# Nanobody mutations at the interface with a DUF721 domain

## The starting design

The starting design was a nanobody (VHH) modelled against a mostly helical surface of a DUF721 domain-containing protein from Bacteroidia. All structures and changes in binding described here were computed, not measured.

Target: MRKRNTESIGEVLRQFFEENQFFKRKFAESRAVTGWSKLLGSMISSYTTNIYLRNGVLYVSLSSSVLRSELMMAKDKLIAKLNEHAGMPVVNDIVFR

Starting nanobody: EVQLAESGGGLVEPGGSLRLSCAASGRPISRHIMGWGRQAPGKQRELVATITTRGLIDYVDSVKGRFTISRDNAKNTVYLQMNSLKPEDTAVYYCNAIDLARLPFDSESWGQGTQVTVSS

Modelled complex:
Amino acid sequence: MRKRNTESIGEVLRQFFEENQFFKRKFAESRAVTGWSKLLGSMISSYTTNIYLRNGVLYVSLSSSVLRSELMMAKDKLIAKLNEHAGMPVVNDIVFR
Amino acid sequence: EVQLAESGGGLVEPGGSLRLSCAASGRPISRHIMGWGRQAPGKQRELVATITTRGLIDYVDSVKGRFTISRDNAKNTVYLQMNSLKPEDTAVYYCNAIDLARLPFDSESWGQGTQVTVSS
């Protein structure tokens, strides 16, 4: 049985826009996570034991408590640079563990 | 950009001491996270010691109690005092500097390295 097409042109365009924005955000989120090592270099990357982005929060696990403290003081700059690298504002906060 | 030049490496007997120096030029190191890494033959470079802009220090476990990192911002120099040296400490030692203000590029600099050899 063929599905009856009752969707308006506006409904079809809205669905396309929503899917496009979803993929753009997923790509930007991936860039933000991979951007950590590219932006901060090999030393900080070697101290980074885990990193993931969830609900706008980048969770970064560090094996050095002193480096954790130093990066916490630079949080706002790190967020700005990660979002610039990502191409859109996908990081709202960083939680250092 | 900061340039880093290490010195003070050499050949030493087990139990001996060496003091490495890292002279920085081009920029003051007062805003840099400074550190030392080392690379033994056939191995990946590993971190040894880190000193933050505020003077907080971290060491890898294998050197705790034997190595001391320090910085002298007035002389633009970082030091690594290495005591009770073991054959396992044999490596090329590299100085490292990180300036978070220079993100995303040129935030990390490494020196050319200085050889430390511990053998009987």

Residues are numbered sequentially along each chain, without an antibody scheme. CDR2 lay across the target's Tyr47, Ser64, Val66, Glu70 and Met73. CDR3 covered the target stretch from Leu39 to Ile44 and reached Leu71 and Lys81, while CDR1 and the framework added smaller contacts. Every mutation was in the nanobody, and each variant was built on and compared with the best design so far.

## Contacts made by CDR2 and CDR3

Arg54Tyr/Leu103Trp was predicted to impair binding severely. Arg54 in CDR2 had rested on the target's Met73, while Leu103 in CDR3 had packed against Leu39, Leu40 and Lys81 and hydrogen-bonded to Lys81 through its backbone. The variant could not be placed reliably, though tryptophan may have been too bulky for the leucine's site.

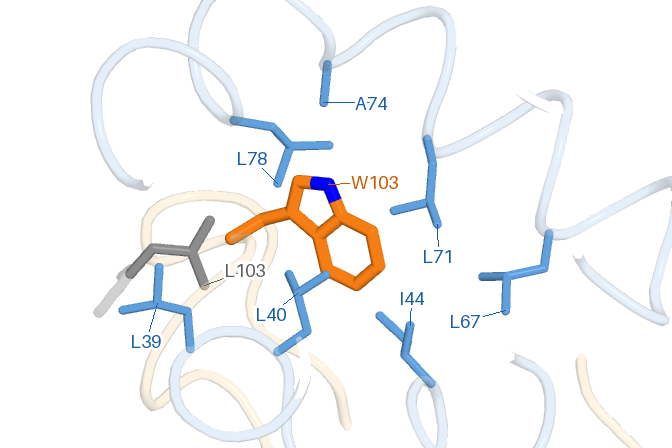
Leu103Trp overlaid on the earlier pose near target Leu39, Leu40 and Leu78, with the old side chain gray, the new one orange and target residues blue. In every panel, a dashed line is a polar contact in that particular model; some don't hold up in repeat predictions, and the text doesn't count them.

Ser107Arg left predicted affinity about the same. The CDR3 serine had hydrogen-bonded to the backbone of target Leu39, whereas arginine found no lasting partner, suggesting that this bond was dispensable.

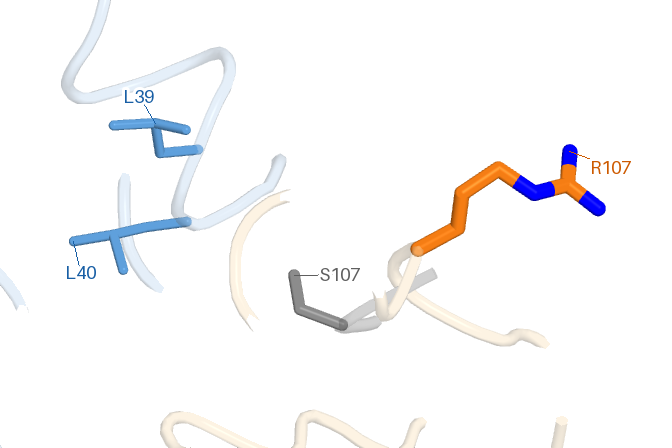
Ser107Arg beside target Leu39 and Leu40.

Thr50Ser/Ser107Gln came out behind in the prediction, with no dependable binding geometry. It altered the CDR2 residue that hydrogen-bonded to target Tyr47 and the CDR3 residue that bonded to Leu39. Since position 107 had tolerated arginine, losing the threonine's methyl group was a plausible but unproven cause.

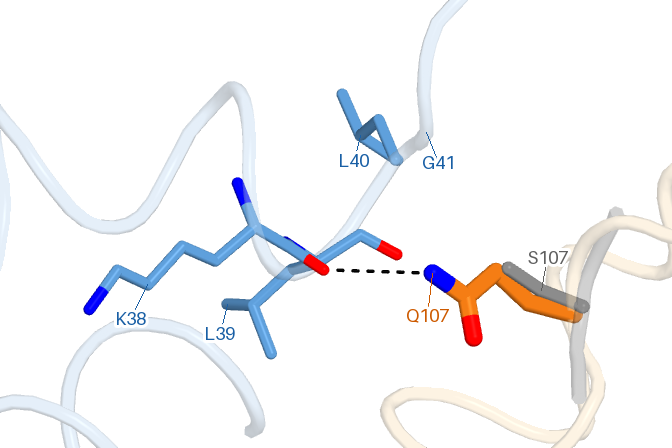
Ser107Gln beside target Lys38 to Gly41.

For Leu56Ile/Leu103Lys, predicted affinity was much lower and the pose was uncertain. One mutation put a β-branched side chain where CDR2 met target Val66, and the other put a charge where CDR3 met Leu39, Leu40 and Lys81. Either could have been responsible.

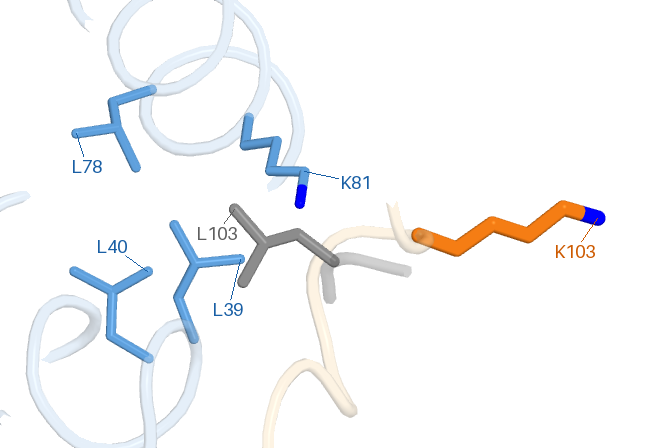
Leu103Lys near target Leu39, Leu40, Leu78 and Lys81.

Leu100Gly/Ser107Gly was expected to hurt binding and yielded no trustworthy pose. It removed the side chains that packed on target Leu71 and bonded to Leu39. Two glycines may also have made CDR3 too flexible.

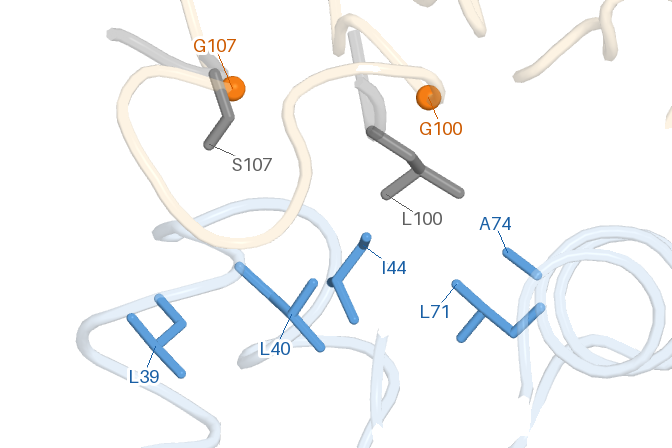
Leu100Gly/Ser107Gly overlaid on the earlier pose near target Leu39, Leu40 and Leu71.

Arg54Tyr/Leu103Arg was roughly neutral in the prediction. Tyr54 lay against target Glu70 and Met73. Arg103 traded the leucine's contacts for a salt bridge with Glu84, and the nanobody's Arg102 took over the backbone bond to Lys81. Position 103 could therefore accept a charge, and because Tyr54 was tolerated here, tryptophan was the likely problem in Arg54Tyr/Leu103Trp.

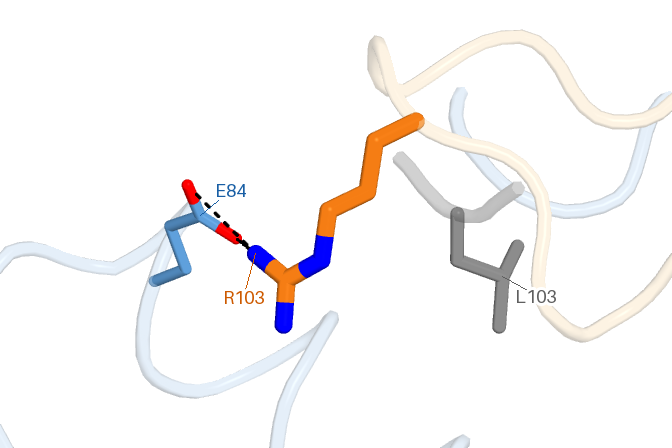
Leu103Arg near target Glu84, with the old nanobody overlaid on the new pose.

Thr53Tyr/Arg54Trp had a strongly negative predicted effect, and no reliable complex emerged. Thr53 had both packed against and hydrogen-bonded to target Glu70. Two adjacent aromatic rings may have crowded this part of CDR2. The starting nanobody remained the best design so far.

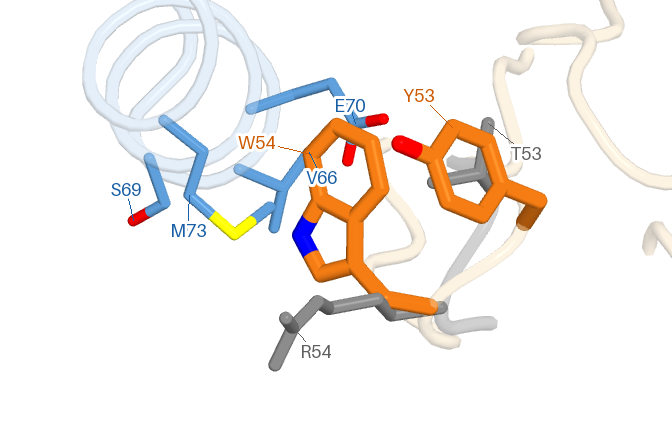
Thr53Tyr/Arg54Trp overlaid on the earlier pose near target Val66, Ser69, Glu70 and Met73.

## The surface from Val66 to Lys77

Leu56Gly/Ala101Glu was predicted to improve binding greatly and was carried forward. In CDR3, Ala101 had only grazed target Lys77, but the longer, negatively charged glutamate formed a salt bridge with it. In CDR2, Gly56 gave up most contact with Val66, while Thr50 gained packing on Tyr47 and Thr53 gained a backbone bond to Glu70. Charge pairing and a better-seated CDR2 may both have contributed.

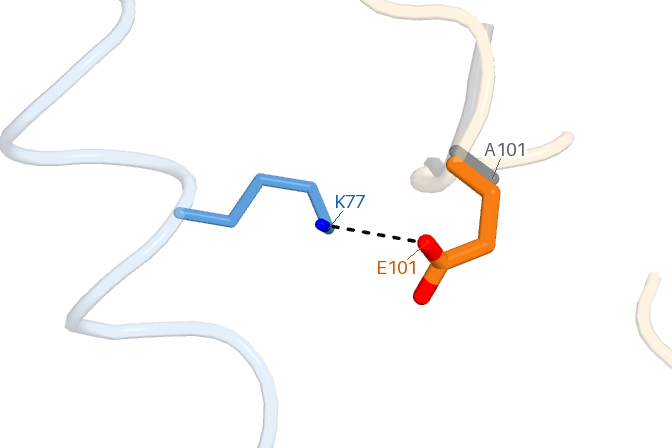
Ala101Glu beside target Lys77.

Predicted affinity was lower with Ile33Leu. The CDR1 leucine kept the contact with target Glu70 and added one with Ile44, but the nanobody's Asp58 no longer packed on Ser64. These changes did not clearly explain the decline.

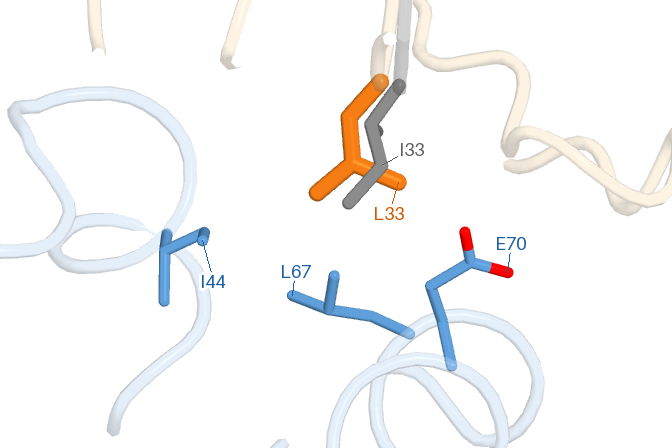
Ile33Leu near target Ile44, Leu67 and Glu70.

Gly56Pro was expected to hurt. Proline restored packing on target Val66, but Thr50's packing on Tyr47 and Thr53's backbone bond to Glu70, both of which had arrived with glycine, disappeared. CDR2 seemed to fit better with a small, flexible residue here.

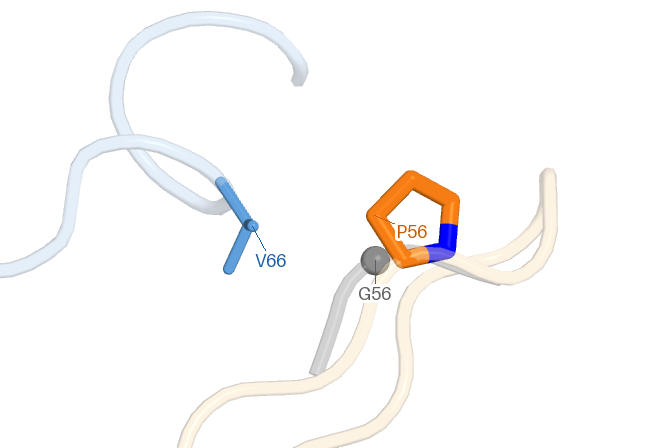
Gly56Pro beside target Val66.

## The CDR3 loop and the flanks of CDR2

Pro104Arg came out ahead in the prediction and joined the best design so far. Proline had packed on target Leu39 and Lys81, which arginine only brushed. However, the nanobody's Leu103 gained contact with Leu78, and Ser107 formed a main-chain hydrogen bond with Leu39, although framework Trp110 lost its bond to Ser42. Removing the rigid proline may have let CDR3 settle more favorably.

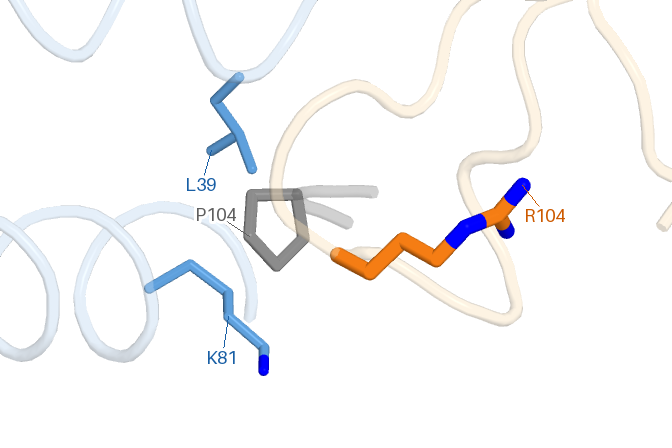
Pro104Arg near target Leu39 and Lys81.

The predicted effect of Asp58Asn was negative. Both CDR2 side chains packed on target Tyr47 and hydrogen-bonded to Ser64, but Ser107's main-chain bond to Leu39 was lost. The charged aspartate may have been the stronger hydrogen-bond acceptor, although the contacts did not settle this.

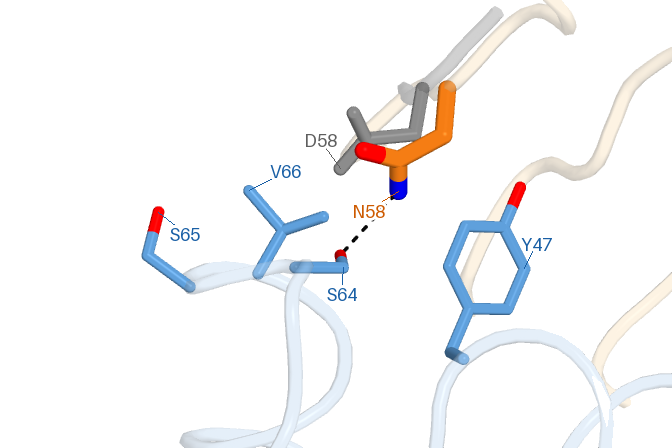
Asp58Asn near target Tyr47, Ser64, Ser65 and Val66.

Thr52Ala/Gly56Leu fell far behind in the prediction. Ala52 kept the contact with target Glu70 but lost Val66. Leu56 packed on Val66 again, and Thr50 lost its packing on Tyr47, as it had with Pro56. This fitted a preference for glycine at 56, though shortening Thr52 may have added to the loss.

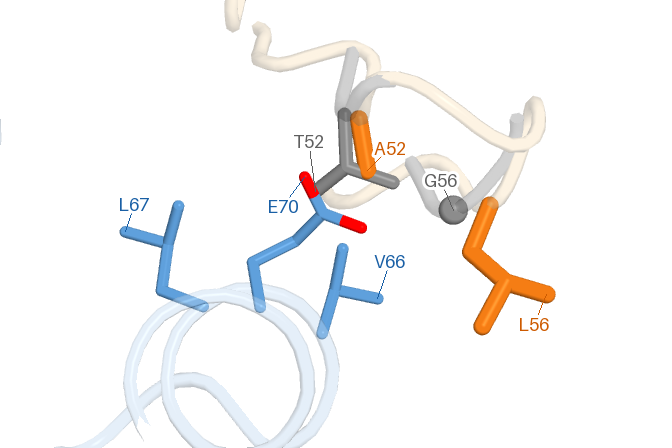
Thr52Ala/Gly56Leu near target Val66, Leu67 and Glu70.

Ile57Thr made little difference to predicted binding and was not kept. Both CDR2 side chains were only marginally in contact with target Val66, so the change in polarity probably mattered little.

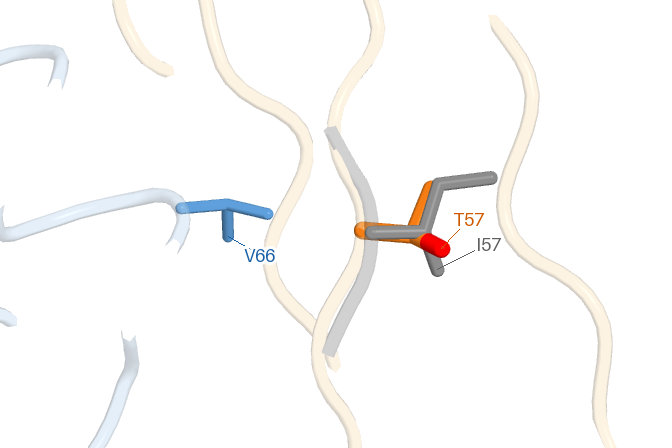
Ile57Thr near target Val66.

## Glu70 and the stretch from Lys38 to Met43

With Glu108Asp, predicted affinity was essentially unchanged. The shorter CDR3 acid kept hydrogen bonds to the side chain and backbone of target Ser42 but lost the bond to Met43's backbone. Ser107's bonds to Leu39 also disappeared, perhaps offset by regained bonds from Leu103 to Lys81 and from Trp110 to Ser42.

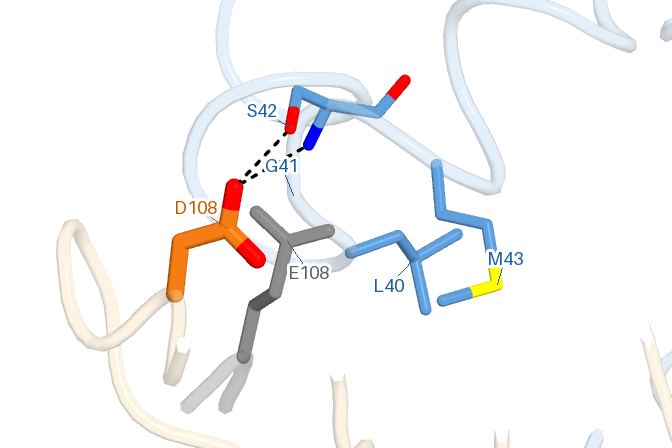
Glu108Asp beside target Leu40 to Met43.

Arg54Tyr alone was expected neither to help nor to hurt. Arg54 had by then formed a salt bridge with target Glu70. Tyrosine instead packed on Glu70 and Met73 and hydrogen-bonded to Val66's backbone, apparently an even exchange. Neither this mutation nor Glu108Asp was retained.

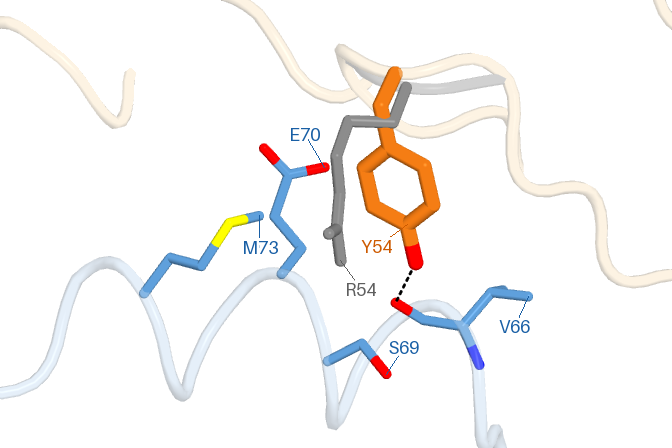
Arg54Tyr near target Val66, Ser69, Glu70 and Met73.

Thr52Trp/Glu108Asn was predicted to impair binding sharply. Trp52 extended beyond target Val66 and Glu70 to Ile44, Tyr47 and Leu67, but the nanobody's Ile33 lost contact with Glu70. Neutral Asn108 lost the hydrogen bonds to Ser42 and Met43. Crowding at 52, loss of the acid at 108, or both could account for the result.

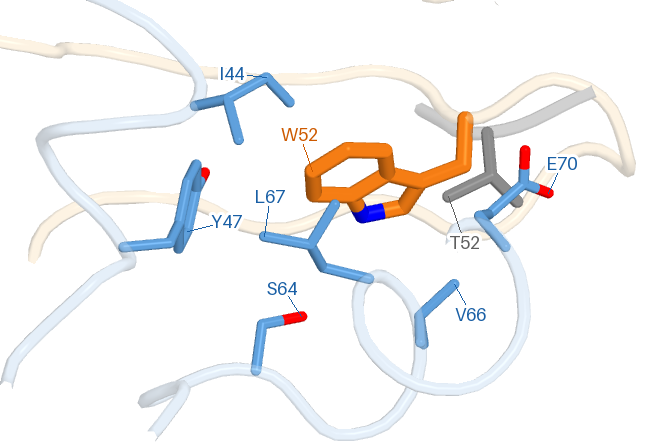
Thr52Trp among target Ile44, Tyr47, Val66, Leu67 and Glu70.

Predicted affinity was higher with Met34Val/Phe105Pro, which was kept. In CDR1, Val34 lightly touched target Met43 where methionine had made no stable contact, and neighboring Ile33 gained packing on Met43. In CDR3, Pro105 kept the phenylalanine's contacts with Lys38 and Leu39 but lost His85. Asp106 gained contact with Lys38, and Leu103 shifted toward Leu40. Proline may have stabilized a favorable loop shape, but the two mutations were not tested separately.

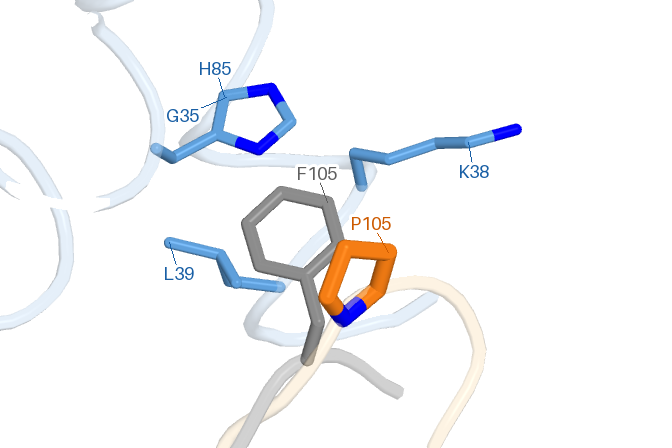
Phe105Pro near target Gly35, Lys38, Leu39 and His85.

## The overall best design

The best design carried Met34Val/Leu56Gly/Ala101Glu/Pro104Arg/Phe105Pro. Its predicted affinity was much higher than that of the starting nanobody, and its interface was modelled with confidence.

Final nanobody: EVQLAESGGGLVEPGGSLRLSCAASGRPISRHIVGWGRQAPGKQRELVATITTRGGIDYVDSVKGRFTISRDNAKNTVYLQMNSLKPEDTAVYYCNAIDLERLRPDSESWGQGTQVTVSS

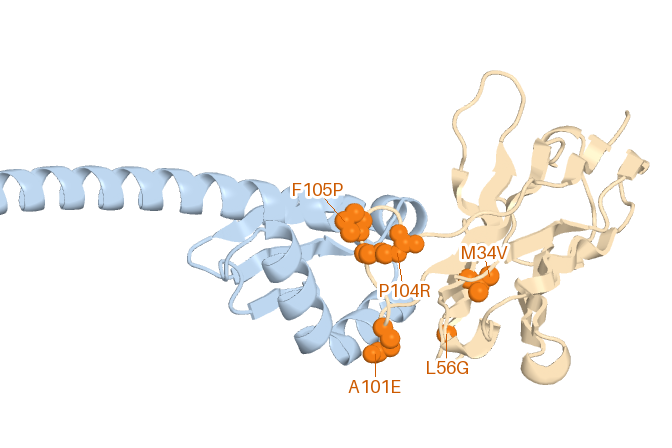
The final complex, with the target pale blue, the nanobody pale orange and side chains that differ from the start shown as orange spheres.

## What the target favored

The predictions favored acidic nanobody side chains facing the target's lysines and serines. In the best design, Glu101 paired with Lys77 and Asp106 with Lys38, while Asp58 bonded to Ser64 and Glu108 to Ser42 and the Met43 backbone. Aspartate could substitute at 108, but variants with asparagine at 58 or 108 fared worse.

Medium-sized hydrophobic residues covered the nonpolar surface: Ile33 and Leu47 on target Met43, Leu100 on Leu71, Leu103 on Leu40, and Pro105 on Leu39. In CDR2, the predictions favored threonines at 50, 52 and 53 against Tyr47, Val66 and Glu70, together with glycine at 56. In CDR3, they preferred arginine to proline at 104. Positions 54, 57 and 107 each tolerated a substitution.

The predictions argued against tryptophan at 103 and against leucine at 33. They also cautioned against large aromatics at 52 and 53 and glycine at 100, although these were tested only alongside other mutations. Extra contact with the target was not enough when it came at the expense of neighboring interactions.